# Substitutions in a nanobody against a PAS domain-containing protein

The starting design was a nanobody modelled against a PAS domain-containing protein from Rhodospirillales. All structures and outcomes here were computed, and no binding was measured.

Target: MPERPPAARADFPVESLTPWIGHIQIVERIGDGDSVRHRVRLVGTRIVYYEGRDNTGKFLDDVIPMDQRDELLEPYRRCADSRAPVYTSFYNCSEAAISSQLERLILPLAADGKTIDQFLVAIYRAAT

Starting nanobody: EVQLVESGGGLVQAGGSLRLSCVASGIDADDLVLAWYRQPPGNERDWVATIYQVNTFYADSVKGRFTVSRDNAKNTLYLQMNSLEPEDTATYYCWDLIRGIWGQGTLVTVSS

Modelled complex:
């Protein structure tokens, strides 16, 4: 199956979701403008394994180390502003988590069809 | 304990329609990130569609023919399959993508 999501392409192949079982989380977008915060609503079992803890109900800005916040949160802003999928790649080396190169695909969700209020996020280890 | 039970499969002529049901217990349907997969005879499972709240996603092969929906009062998720083709013959499964839980499957056979 796909080792890399096609984030540089506009058409991420969701047909590959079988490897994503347990690799999905839902993140809420709360607030507006400079006050936007991101809260984990649902977190898949494989993401809990990769991160070394269950972040359900926590805000990402409270759990992401300060030196990584811009890198790890900026993609959510881009996704909301563009209203399009965003793909990023990170090296995760926090003490609680399994050290590895991670791939993240962020899909914007809008319950009312207009305001981005949640994200469907897929996280998996890069092939190596 | 979260459980998912599929039903609604059967034999249908090409061009026909079927509606599959996935009844959830132990979790509200609104909190499910639920995917329909299918396994054609002798082949690997293929993703069909995903639903989370009002958000739906479809494989290219079923776009325009299949629709996912949800009835929260019955805690049930549906896959409406129209314009069925013999290539749609498979066992269909509903899966909880967060918890990795799936149902037993329901067989759909489309005759030519």
């Amino acid at each position: 199956m796909p080792e890399r999501p096609p984030a540089a392409r506009a058409d991420f192949p969701v047909e590959s979701l079988t490897p994503w079982i347990g690799h999905i989380q839902i993140v809420e977008r709360i607030g507006d403008g400079d006050s936007v915060r991101h809260r984990v609503r649902l977190v898949g079992t494989r993401i809990v394994y990769y991160e070394g803890r269950d972040n359900t109900g926590k805000f990402l800005d409270d759990v992401i180390p300060m030196d990584q916040r811009d890198e790890l949160l900026e993609p959510y802003r881009r996704c909301a502003d563009s209203r399009a999928p965003v793909y990023t790649s990170f090296y995760n080396c926090s003490e609680a988590a399994i050290s590895s190169q991670l791939e993240r695909l962020i899909l914007p969700l809008a319950a009312d069809g207009k305001t981005i209020d949640q994200f469907l996020v897929a996280i998996y280890r890069a092939a190596t | 304990e979260v459980q998912l039970v599929e039903s609604g499969g059967g034999l249908v002529q090409a061009g026909g329609s079927l509606r599959l049901s996935c009844v959830a217990s132990g979790i509200d349907a609104d909190d499910l990130v639920l995917a329909w997969y299918r396994q054609p005879p002798g082949n690997e499972r293929d993703w069909v569609a995903t639903i989370y709240q009002v958000n739906t996603f479809y494989a290219d092969s079923v776009k325009g023919r299949f629709t996912v929906s949800r009835d929260n009062a019955k805690n049930t998720l549906y896959l409406q399959m129209n314009s069925l083709e013999p290539e749609d013959t498979a066992t269909y499964y509903c899966w909880d993508l967060i918890r990795g839980i799936w149902g037993q499957g329901t067989l759909v056979t489309v005759s030519s």

Numbering is sequential along each chain, not by antibody convention. The nanobody's CDR2 lay against target strand residues Ile26, Leu109 and Leu120, and its CDR3 against Ile21, Ile24 and Leu42. In CDR1, Asp31 formed a salt bridge with target Arg41 and Val33 touched Ile26. Framework residues Tyr37 and Trp47 met the target's stretch from Val14 to Thr18.

Each mutant carried one nanobody substitution and was compared with the current lead, initially the starting design.

## Phe57→Trp

Phe57, in CDR2, rested on target Leu107 and Leu120. Tryptophan here was flagged as a possible affinity gain, and the mutant became the current lead. The pose shifted, placing Trp57 against Leu109 and Leu120. Its broader ring probably covered these leucines better.

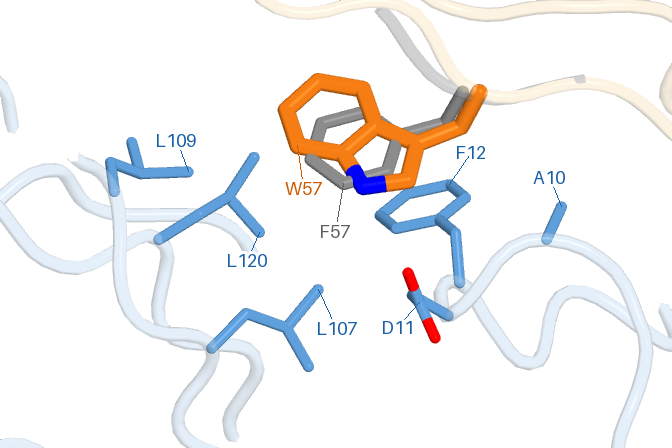
Phe57→Trp near target Leu107, Leu109 and Leu120, with the old side chain gray, the new one orange and target residues blue. Here and below, any dashes link polar atoms that lie close in one sampled model; some don't hold up in repeat predictions, and the text doesn't count them.

## Trp57→His

Histidine replaced the tryptophan lying on target Leu109 and Leu120. The predicted effect on binding was strongly unfavorable, so Trp57 stayed. The mutant could not be placed reliably, perhaps because a small, polar ring covers leucines poorly.

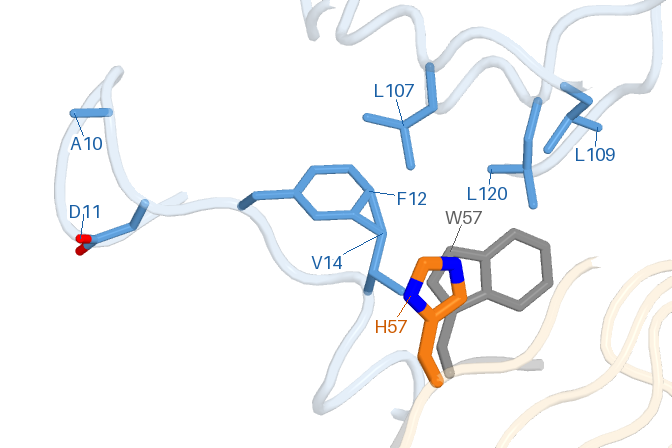
Trp57→His near target Val14, Leu109 and Leu120.

## Gly100→Arg

Gly100, in CDR3, only grazed target Ile21. Arginine was predicted to make the nanobody a much weaker binder than the current lead. No dependable pose emerged. The original contact explains little, though the loop may need glycine's small size or flexibility.

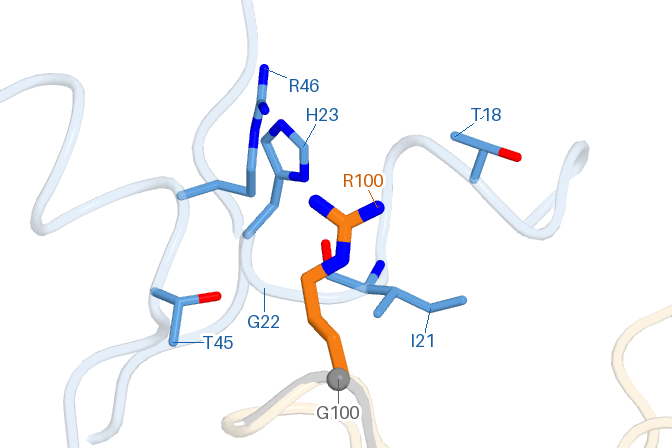
Gly100→Arg, overlaid on the earlier pose, near target Ile21, Gly22 and Arg46.

## Trp57→Met

A flexible, nonpolar chain took the place of the ring on target Leu109 and Leu120. Following this substitution, predicted binding was reduced. Met57 merely brushed Leu107, although nanobody Tyr37 regained a hydrogen bond to the target's Leu17 backbone. Hydrophobicity without a broad ring seemed insufficient.

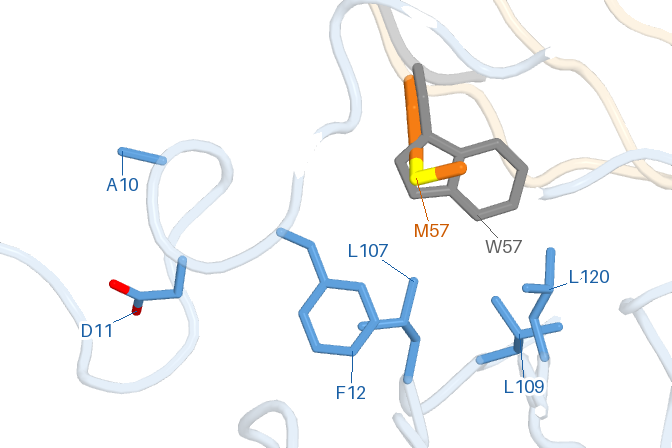
Trp57→Met near target Leu107, Leu109 and Leu120.

## Asn55→Trp

Asn55, in CDR2, leaned on target Leu109. Tryptophan was flagged for a large predicted loss of affinity. The complex could not be modelled with confidence, possibly because the bulky double ring did not fit here.

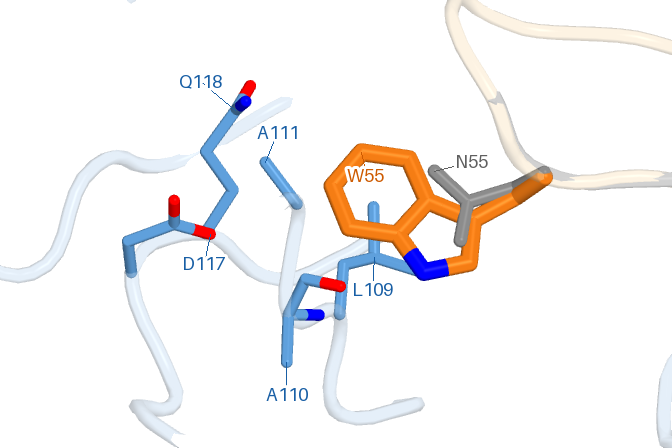
Asn55→Trp, overlaid on the earlier pose, near target Leu109, Ala110 and Ala111.

## Ile98→Phe

Ile98, in CDR3, nestled against target Ile24 and Leu42 and formed a backbone-to-backbone hydrogen bond with Thr45. Phenylalanine's computed effect on binding was highly unfavorable. The mutant's placement was uncertain. A rigid ring may not fit where a compact, branched side chain did.

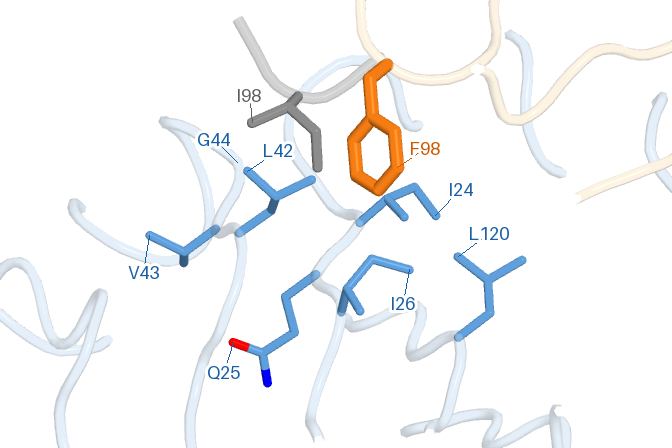
Ile98→Phe near target Ile24, Leu42 and Gly44.

## Asn55→His

Histidine replaced the asparagine beside target Leu109. This substitution was predicted to make the nanobody bind more strongly, and the mutant became the current lead, retaining Trp57. His55 kept the Leu109 contact and also reached Ala110. A small ring probably added packing while preserving asparagine's polar character.

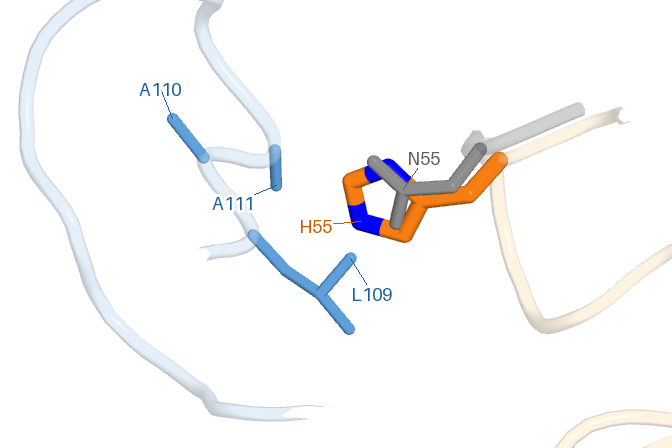
Asn55→His near target Leu109, Ala110 and Ala111.

## Asp31→Gly

Asp31, in CDR1, formed the salt bridge with target Arg41. With glycine in its place, predicted binding fell sharply. No reliable pose was found. Losing the charge pair probably mattered, and extra loop flexibility may have compounded it.

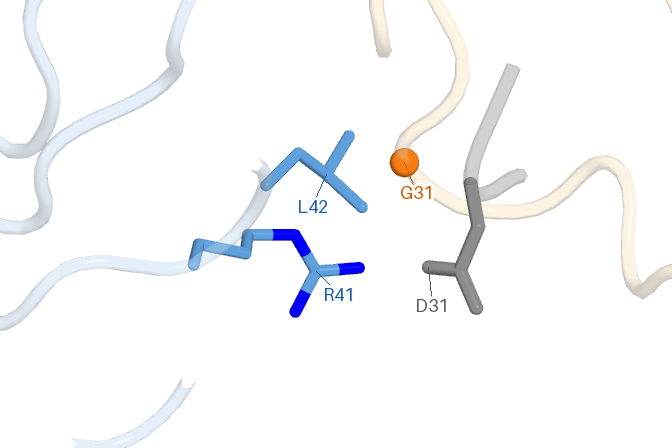
Asp31→Gly, overlaid on the earlier pose, near target Arg41 and Leu42.

## Leu97→Asp

Leu97, in CDR3, lay on target Ile21, and its backbone hydrogen-bonded to that of Gly22. Aspartate was flagged as a possible affinity loss. In a shifted pose, Asp97 hydrogen-bonded to the Gly22 backbone and touched Ile24. Nanobody Asp30 gained a backbone hydrogen bond to target Arg41, and nanobody Asp31 met Leu42. These additions apparently did not offset losing nonpolar packing on Ile21.

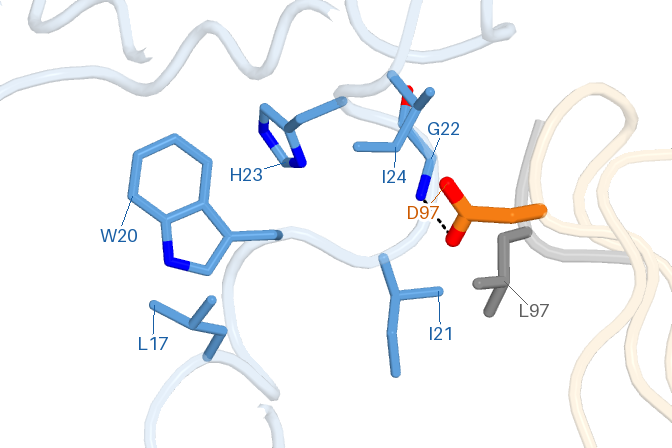
Leu97→Asp near target Ile21, Gly22 and Ile24.

## His55→Met

Methionine replaced the histidine against target Leu109 and Ala110. The modelled effect on binding was very unfavorable, and the pose was unreliable. Taken with tryptophan's result, this suggested that the position suits compact, polar side chains better than long or bulky hydrophobic ones.

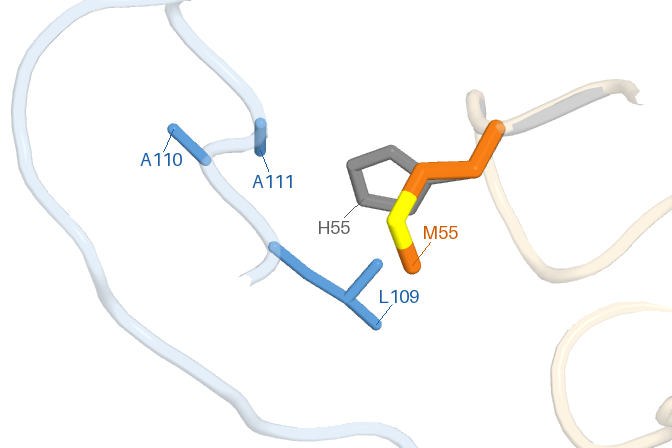
His55→Met, overlaid on the earlier pose, near target Leu109, Ala110 and Ala111.

## Tyr52→Val

Tyr52, in CDR2, packed against target Ile26, Leu109 and Gln118 and hydrogen-bonded to Arg41 and Gln118. Valine was expected to leave the nanobody far less potent at binding. The model gave no trustworthy placement. Valine presumably lacked both the reach and the polar group that these contacts required.

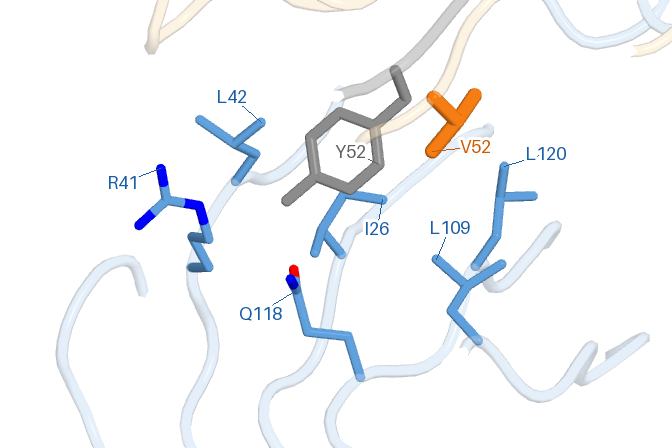
Tyr52→Val, overlaid on the earlier pose, near target Ile26, Arg41, Leu109 and Gln118.

## Asp96→Thr

Asp96, in CDR3, made only glancing contact with target Ile21. After the change to threonine, predicted binding was greatly reduced. The pose became uncertain, which the interface contacts do not explain. Asp96 may help shape its own loop.

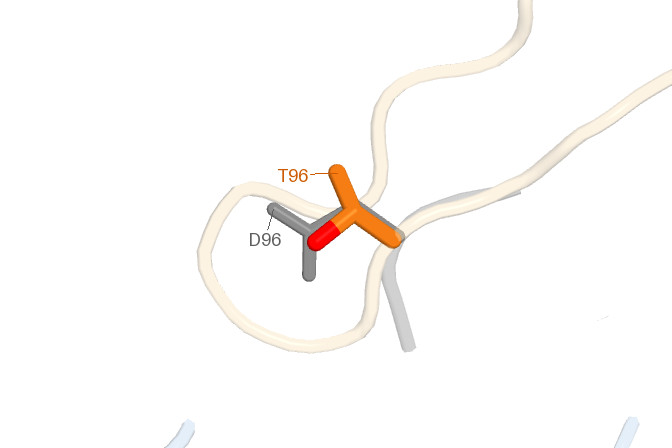
Asp96→Thr, overlaid on the earlier pose, with no target residue close enough to be drawn.

## Trp57→His alongside His55

In the current lead, which now carried His55, Trp57 touched target Val14, Leu109 and Leu120. Histidine at 57 was flagged for a steep predicted drop in affinity. This time a pose was obtained, with His57 touching only Val14. The lost leucine contacts supported the idea that this patch needs a broad, nonpolar ring.

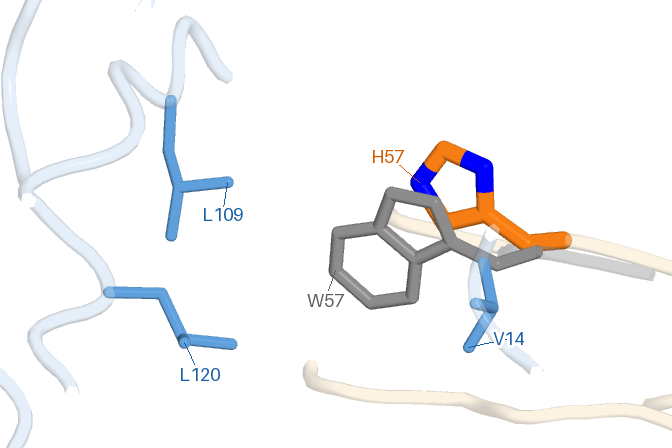
Trp57→His near target Val14, Leu109 and Leu120.

## Leu97→Arg

Arginine replaced the leucine that lay on target Ile21 and shared a backbone hydrogen bond with Gly22. The computed effect on binding was unfavorable. The pose moved, and Arg97 instead packed against Leu17 and hydrogen-bonded to its backbone. Both charged replacements had left Ile21, suggesting that a nonpolar side chain holds the loop there.

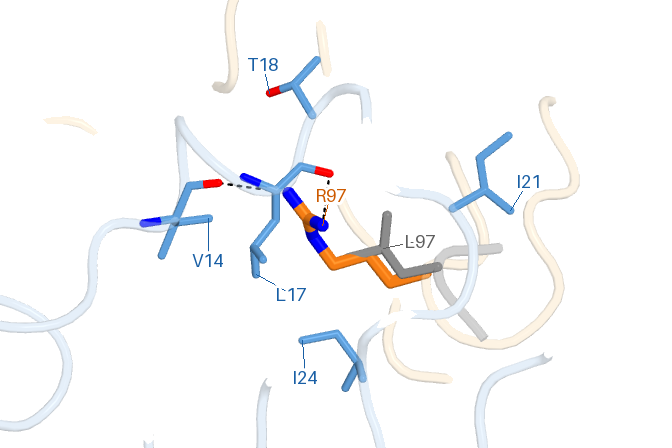
Leu97→Arg near target Leu17, Thr18 and Ile21.

## Arg99→Asn

Arg99, in CDR3, lightly touched target Leu42 and Thr45. Asparagine was predicted to make the nanobody bind much more weakly than the current lead. No convincing pose resulted, and such faint original contacts do not account for so large an effect.

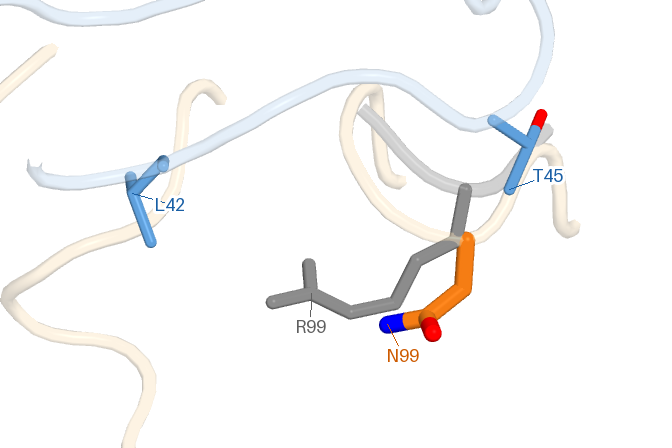
Arg99→Asn, overlaid on the earlier pose, near target Leu42 and Thr45.

## Ile98→Tyr

Tyrosine replaced the isoleucine that contacted target Ile24 and Leu42 and bonded to the Thr45 backbone. Following the substitution, modelled binding was much reduced. Tyr98 lay against Leu42, Val43 and Gly44, without the Ile24 contact or the backbone bond. Nanobody Val54 also lost touch with target Ala111. As with phenylalanine, the ring probably fitted poorly, here apparently disturbing CDR2 too.

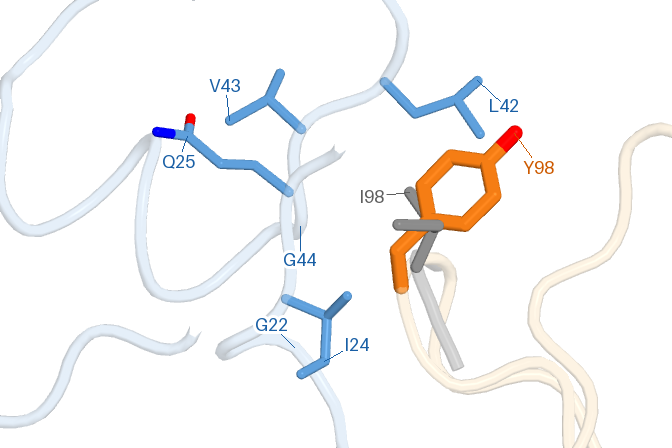
Ile98→Tyr near target Ile24, Leu42, Val43 and Gly44.

## Tyr52→Phe

This substitution kept the ring lying on target Ile26, Leu109 and Gln118 but removed the hydroxyl available to Arg41 and Gln118. It was flagged as a major predicted affinity loss. The mutant could not be confidently positioned. Because only the hydroxyl differed, its hydrogen bonding was probably essential to the modelled pose.

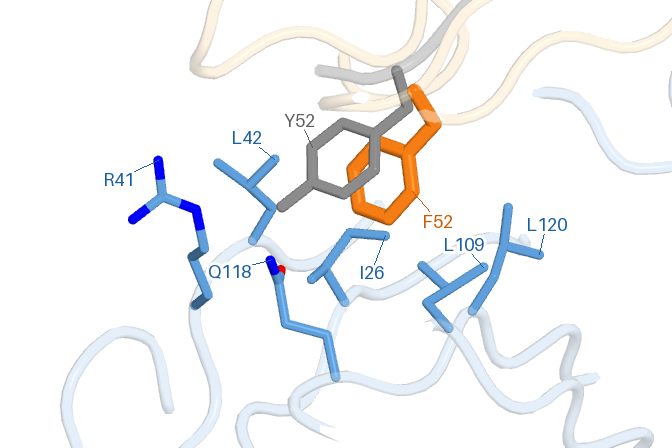
Tyr52→Phe, overlaid on the earlier pose, near target Arg41, Leu109 and Gln118.

## Ile98→Glu

Glutamate replaced the isoleucine seated against target Ile24 and Leu42. Its predicted effect on binding was severely unfavorable, with no dependable pose. Burying a charge among nonpolar residues is costly, and with the aromatic mutants this suggested that both shape and hydrophobicity matter here.

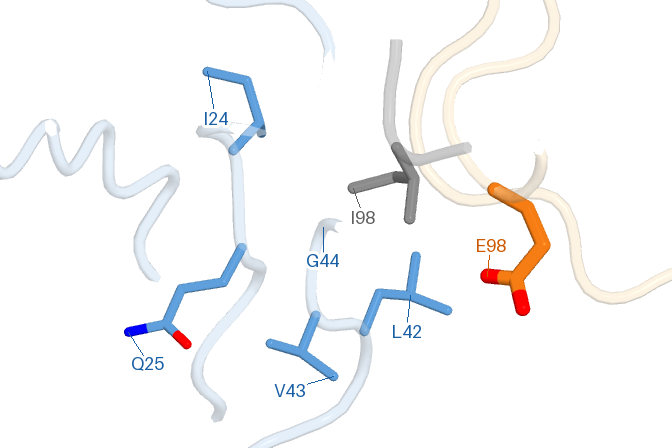
Ile98→Glu near target Ile24, Leu42 and Val43.

## Asp31→Val

Valine replaced the aspartate paired with target Arg41. The mutant was expected to bind less strongly than the current lead, though the drop was smaller than with glycine. Val31 only skimmed Arg41 and Leu42. Neither uncharged replacement could form the salt bridge, the likely reason both fell behind.

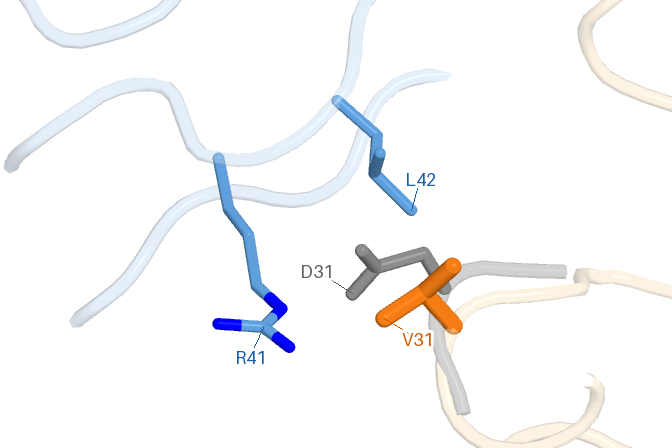
Asp31→Val near target Arg41 and Leu42.

## The final design

The best design carried Phe57→Trp + Asn55→His, both in CDR2, and no other substitution was carried forward. It was predicted to bind far better than the starting nanobody, with moderate confidence in the modelled interface.

Final nanobody: EVQLVESGGGLVQAGGSLRLSCVASGIDADDLVLAWYRQPPGNERDWVATIYQVHTWYADSVKGRFTVSRDNAKNTLYLQMNSLEPEDTATYYCWDLIRGIWGQGTLVTVSS

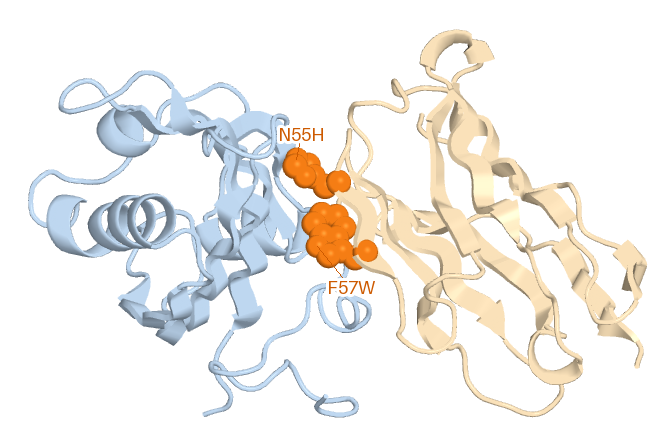
The final complex, with the target pale blue, the nanobody pale orange and the Trp57 and His55 side chains as orange spheres.

## What this target wants from a binder

The predictions favor broad aromatic cover over target Leu109, Leu120 and Val14, best supplied here by nanobody Trp57. Beside target Leu109 and Ala110, they favor a compact, polar ring such as His55. Target Arg41 appears to want an acidic partner, Asp31, together with Tyr52, which also hydrogen-bonds to Gln118 and packs on Ile26 and Leu109.

In CDR3, the models prefer branched, nonpolar side chains: Leu97 on target Ile21, and Ile98 against Ile24 and Leu42, with backbone hydrogen bonds to Gly22 and Thr45. Nanobody Val33, Tyr37, Trp47, Gln53, Val54 and Trp95 also make contact, but their preferences were not tested.

The predictions argue against charge at nanobody positions 97 and 98, aromatic rings at 98, large hydrophobic residues at 55, smaller side chains at 57, and removal of the Tyr52 hydroxyl or Asp31 charge. They also favor keeping Asp96, Arg99 and Gly100, where the replacements tried were costly despite little direct contact with the target.